Biochemist: The target is a cytochrome b5 heme-binding domain-containing protein from core chlorophytes, possibly just one domain of it.

Its sequence is: MSLELTLDQLKAFDGSKPEGTIYISVKGVIYDVTSGSDFYGPGSGYHIFAGKEASRALALMSLKQEDCTGNLEGLTEAQLETLASWEAKFALKYQVVGRLLQVDAEGRAVWDYSSAAC

The 92-residue minibinder starts as: SVRRLAEAILANGGGATPETYAELVRLAREEPERFREALREIARRAKRMSRKVREYIINAFEDLIIRQRRFGDPASRDENVRAAEELIRELQ

Where do they meet?

Structural biologist: Every structure and outcome here is a computer prediction, with no lab measurement behind it. The target offers a largely nonpolar patch around F39, G45, Y46 and M61, and a helical stretch from A78 to K89. The binder engages them mainly through helix 4, with help from helix 2. Each mutant is compared with the incumbent, the best design so far.

Biochemist: Would R67W, in the binder's helix 4, hurt binding?

Structural biologist: Yes, it's predicted to hurt badly. Arginine makes a salt bridge with target E81 and hydrogen bonds to T82 and the A78 backbone. Tryptophan may be too bulky here, but the mutant has no reliable pose to inspect.

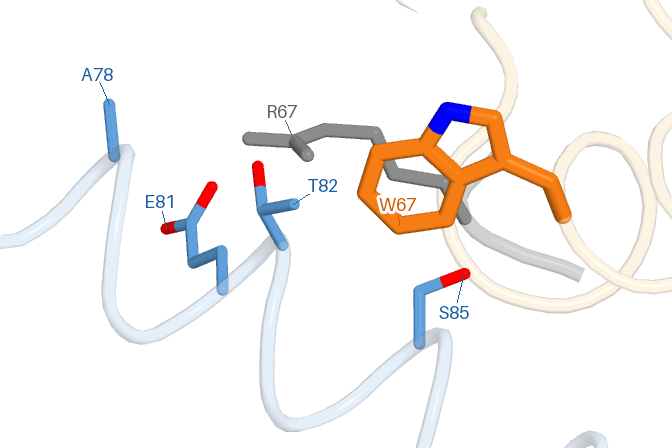
R67W near target A78, E81, T82 and S85, with the old side chain gray, the new one orange and target residues blue. Here and below, any dashes link polar atoms that lie close in one sampled model; the text counts only contacts that most of the models share.

Biochemist: Pick the word for R67H: stronger or weaker?

Structural biologist: Neither; predicted binding is about equal. Histidine only grazes target E81 and S85. Binder F71 gains contact with target C118, while binder D63 stops packing against target K89. Arginine's polar bonds therefore seem dispensable, though the incumbent keeps R67.

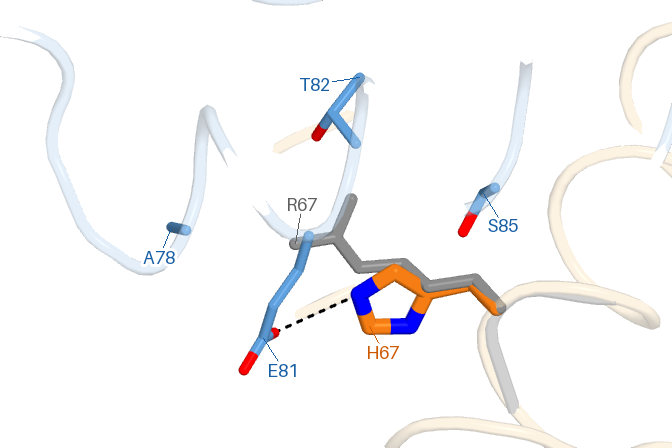
R67H beside target A78, E81, T82 and S85.

Biochemist: What's the verdict on E62Q, in the same helix?

Structural biologist: Unfavourable, with much weaker binding expected. Glutamate only brushes target K93, and the mutant can't be placed with confidence. Losing a negative charge near lysine may matter, but so faint a contact hardly explains the drop.

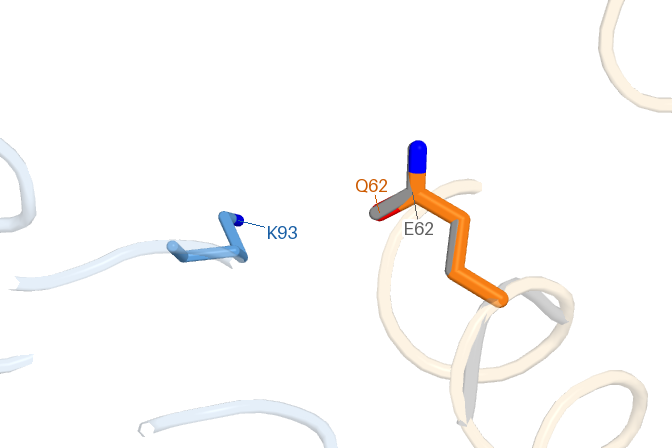
E62Q laid onto the earlier design's pose, near target K93.

Biochemist: Would A16P, in a binder loop, hurt how it sticks?

Structural biologist: No, it's predicted to help, actually. Alanine skims target Y46 and M61, whereas proline rests against M61. Its ring plausibly adds nonpolar contact and steadies the loop. This mutant becomes the incumbent.

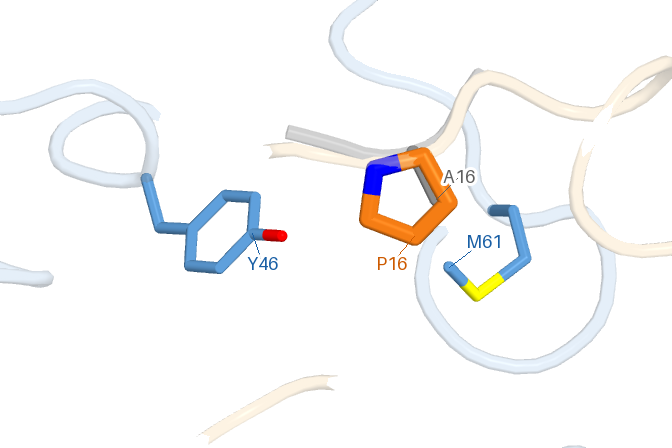
A16P beside target Y46 and M61.

Biochemist: Is binding stronger or weaker with E62D?

Structural biologist: Far weaker, by prediction. In the new incumbent, binder E62 forms a salt bridge with target K93, while aspartate holds no steady contact. It has the same charge but is one carbon shorter, so alongside E62Q it suggests that both reach and charge matter.

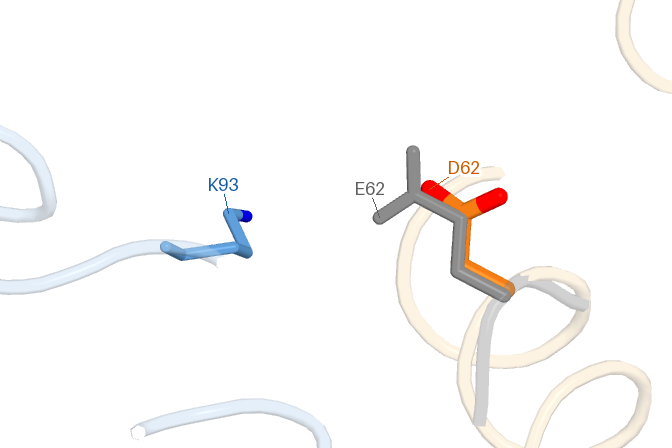
E62D near target K93.

Biochemist: What's the verdict on Y56Q, in helix 4?

Structural biologist: Unfavourable: computed binding falls sharply. Tyrosine lies against target F39, G45 and Y46 and hydrogen-bonds to the backbones of D38 and G45. The mutant has no dependable pose, so I can only infer that this incumbent relies on those contacts.

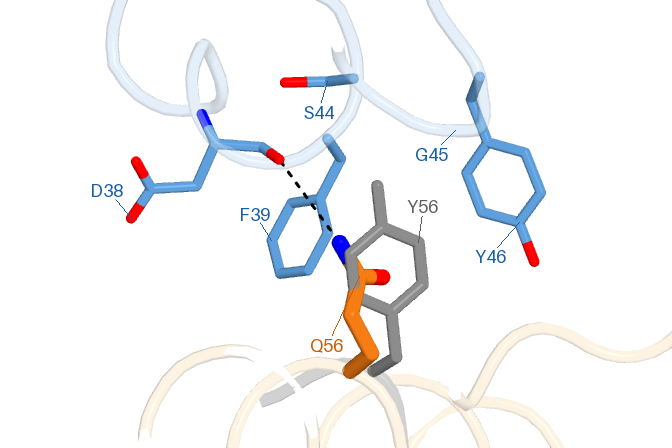
Y56Q among target D38, F39, S44, G45 and Y46.

Biochemist: Would Y56F hurt?

Structural biologist: Yes, a large loss is predicted. Phenylalanine preserves the packing against target F39, G45 and Y46, but lacks the hydroxyl and loses the backbone hydrogen bonds. In this incumbent, the ring alone seems insufficient.

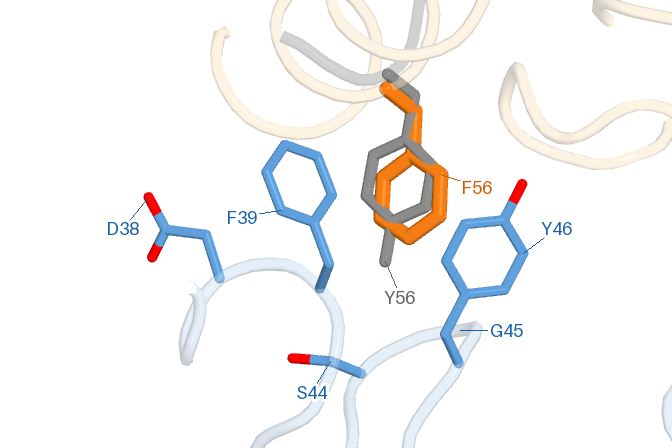
Y56F among target D38, F39, S44, G45 and Y46.

Biochemist: Stronger or weaker for the loop substitution G15I?

Structural biologist: Much stronger, the prediction says. Glycine has no side chain and scarcely meets target Y46. Isoleucine settles against both G45 and Y46, possibly covering exposed nonpolar surface. I15 joins P16 in the incumbent.

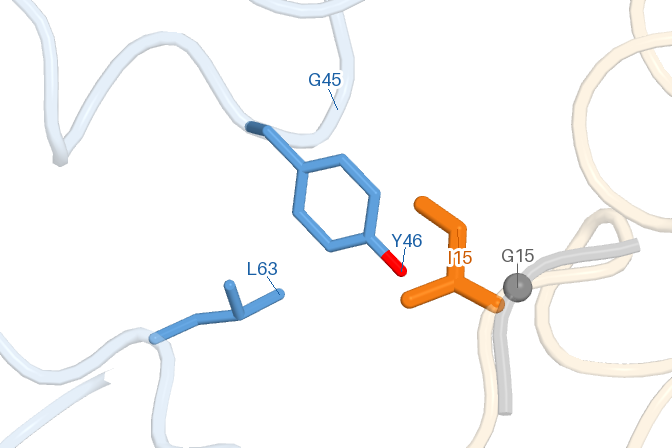
G15I with the target's G45, Y46 and L63.

Biochemist: And the verdict on D63L, in the binder's helix 4?

Structural biologist: Favourable: modelled binding improves. Leucine gives up aspartate's salt bridge with target K89 but packs against S85, W86 and K89. Binder E62 now pairs with that lysine, while binder R70 loses contact with target A88. An uncharged side chain may sit more comfortably beside the tryptophan ring and the lysine's hydrocarbon stem. This substitution is carried forward.

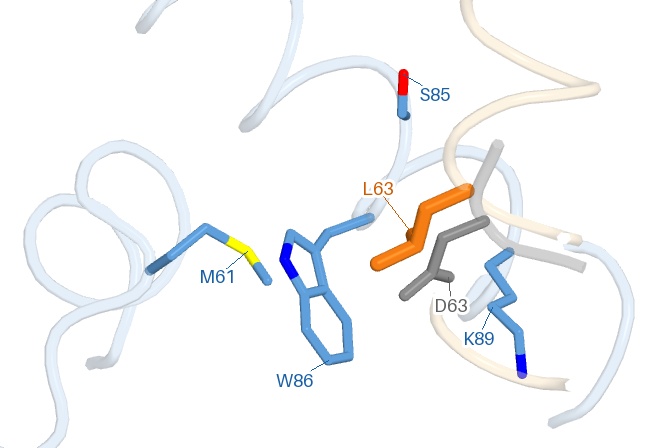
D63L with target M61, S85, W86 and K89.

Biochemist: Would L63N hurt the binder's grip?

Structural biologist: No, no real effect is expected. Asparagine trades leucine's packing for a hydrogen bond to target K89, and the backbone of binder N59 gains one to that lysine too. Polar bonding apparently makes up for the lost packing. Leucine stays.

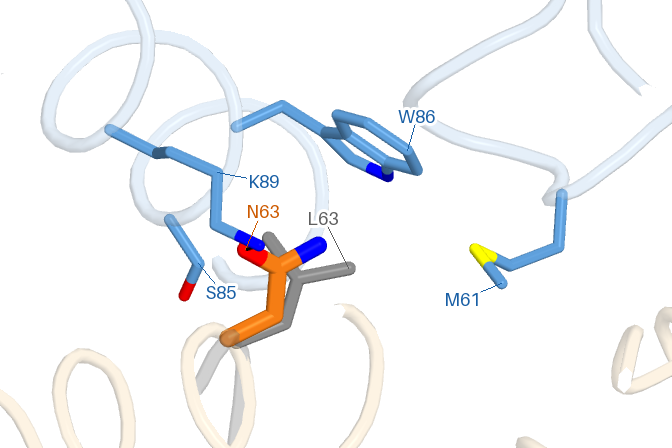
Binder L63N with target M61, S85, W86 and K89.

Biochemist: Which word fits L63W, stronger or weaker?

Structural biologist: Weaker, as modelled. Tryptophan keeps leucine's partners and adds target T82, but its neighbours rearrange. Binder R67 loses its packing against target E81 and its hydrogen bond to T82, and leans on S85. Binder Y21 gains a hydrogen bond to target T82, and binder R70 regains target A88. The bulky ring may disturb more than the added contacts repay.

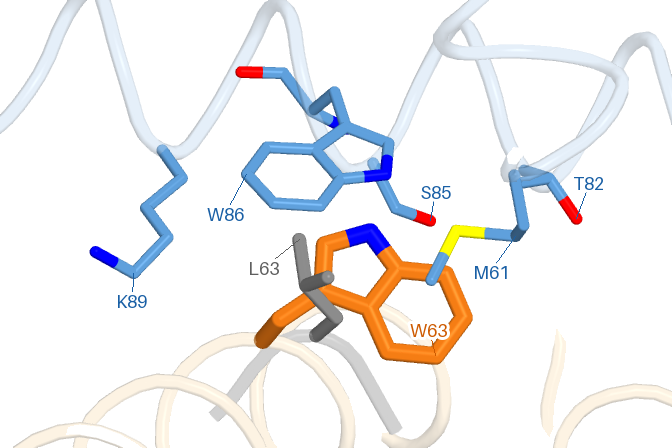
Binder L63W with target M61, T82, S85, W86 and K89.

Biochemist: What's the verdict on L63K?

Structural biologist: Unfavourable, with far weaker predicted binding. Lysine still touches target S85 and W86 and reaches M61, but it puts a positive charge close to K89, where leucine simply packs. Repulsion is the likely cause.

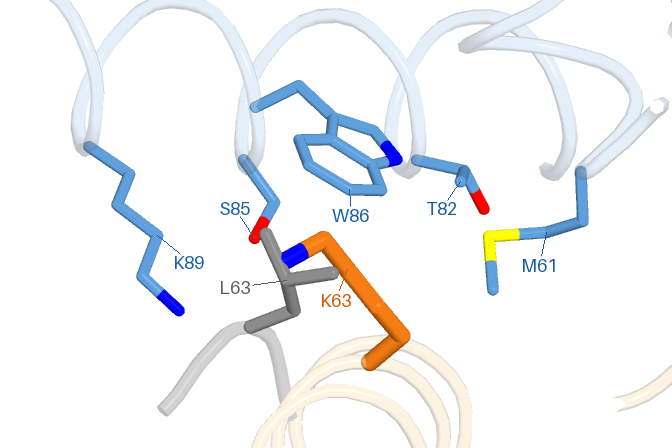
Binder L63K with target M61, T82, S85, W86 and K89.

Biochemist: Would N59H, also in helix 4, hurt?

Structural biologist: No, computed binding hardly moves. Asparagine touches target F39 and hydrogen-bonds to K89. Histidine contacts F39, W86 and K89 and bonds to target Y40 instead. The wider contact brings no clear advantage, so N59 remains.

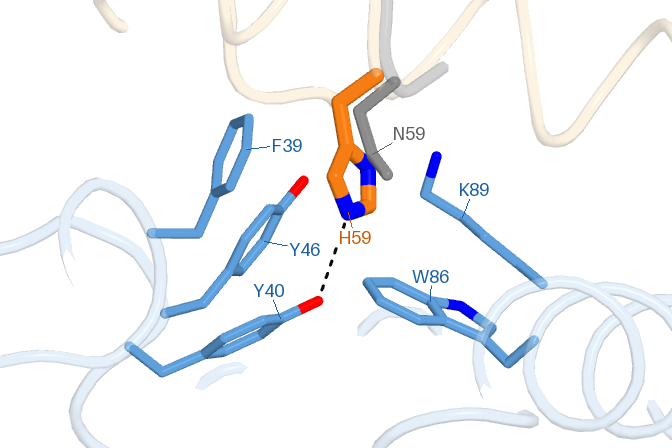
N59H among target F39, Y40, Y46, W86 and K89.

Biochemist: Back in the loop, is I15V stronger or weaker?

Structural biologist: Neither; it's predicted to be about equal. The smaller valine keeps isoleucine's contact with target Y46 and drops the one with G45, which seems to matter little. I15 stays.

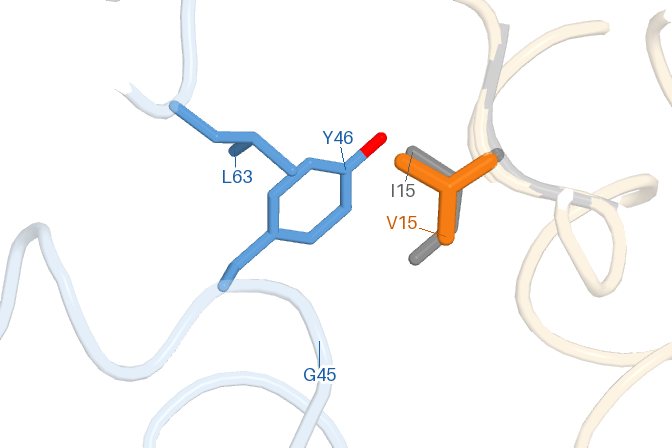
I15V with the target's G45, Y46 and L63.

Biochemist: What's the verdict on Y56N?

Structural biologist: Neutral, with expected binding essentially unchanged. Asparagine only grazes target F39 and Y46, giving up tyrosine's packing there and its bond to the G45 backbone. The contacts don't explain why this is tolerated when Y56Q and Y56F are so costly. The binder now carries I15 and L63, which might lessen its reliance on tyrosine. Y56 is retained.

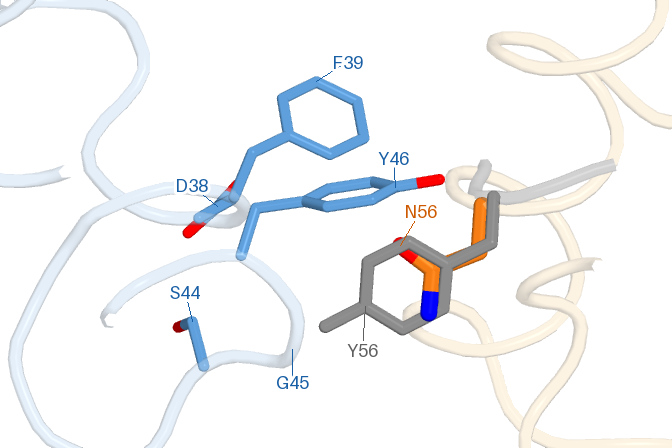
Y56N among target D38, F39, S44, G45 and Y46.

Biochemist: Would I15G, restoring the starting residue, hurt?

Structural biologist: No, the prediction shows little effect. The packing against target G45 and Y46 shrinks to a faint touch on Y46, so the contacts can't reconcile this with the large gain from G15I. Binder L63, the only other change since then, may compensate. The incumbent keeps isoleucine.

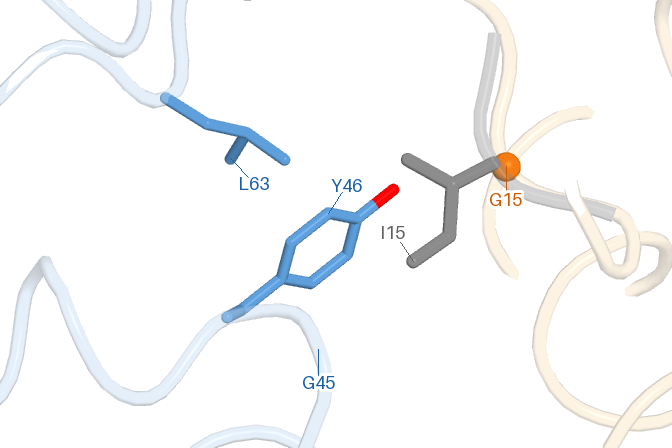
I15G with the target's G45, Y46 and L63.

Biochemist: Stronger or weaker for Y21M, in helix 2?

Structural biologist: Neither; modelled binding is about the same. Tyrosine rests against target M61 and T82, and methionine against M61 alone, so the T82 contact looks optional. Y21 stays.

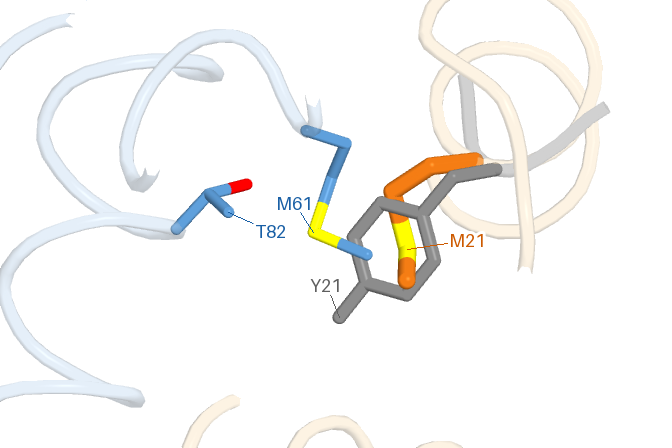
Y21M beside target M61 and T82.

Biochemist: Which design ranks best overall?

Structural biologist: The one carrying G15I, A16P and D63L, which has a confidently modelled interface and is predicted to bind far better than the start.

Its sequence is: SVRRLAEAILANGGIPTPETYAELVRLAREEPERFREALREIARRAKRMSRKVREYIINAFELLIIRQRRFGDPASRDENVRAAEELIRELQ

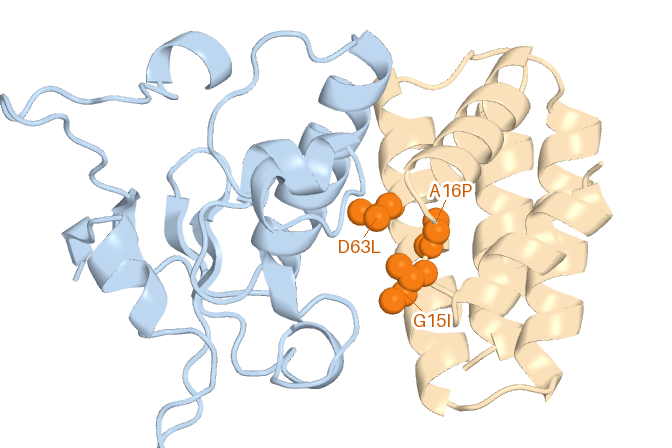
The whole final complex, with the target pale blue, the binder pale orange and the side chains changed by G15I, A16P and D63L as orange spheres.

Biochemist: So what does this target want from a binder?

Structural biologist: The predictions favor an interface carried by helix 4. Binder Y56 and N59 cover target F39, while binder E62, L63, I66, R67 and F71 line the target's helix from A78 to K89. Position 62 does best with glutamate's charge and reach, near the target's lysines. Position 63 suits an uncharged side chain of moderate size, either leucine for packing or asparagine for hydrogen bonding.

In the binder's loop, they favor proline at 16 against target M61, and isoleucine or valine at 15 against target Y46, although glycine does about as well once binder L63 is present. Tyrosine is the safest choice at 56, with asparagine tolerated in the best design. Histidine at 59 or 67 and methionine at 21 also look acceptable.

They argue against tryptophan at 63 or 67, a positive charge at 63 beside target K89, and shortening or neutralizing E62. Glutamine and phenylalanine at 56 are also disfavored, at least in a binder without I15 and L63.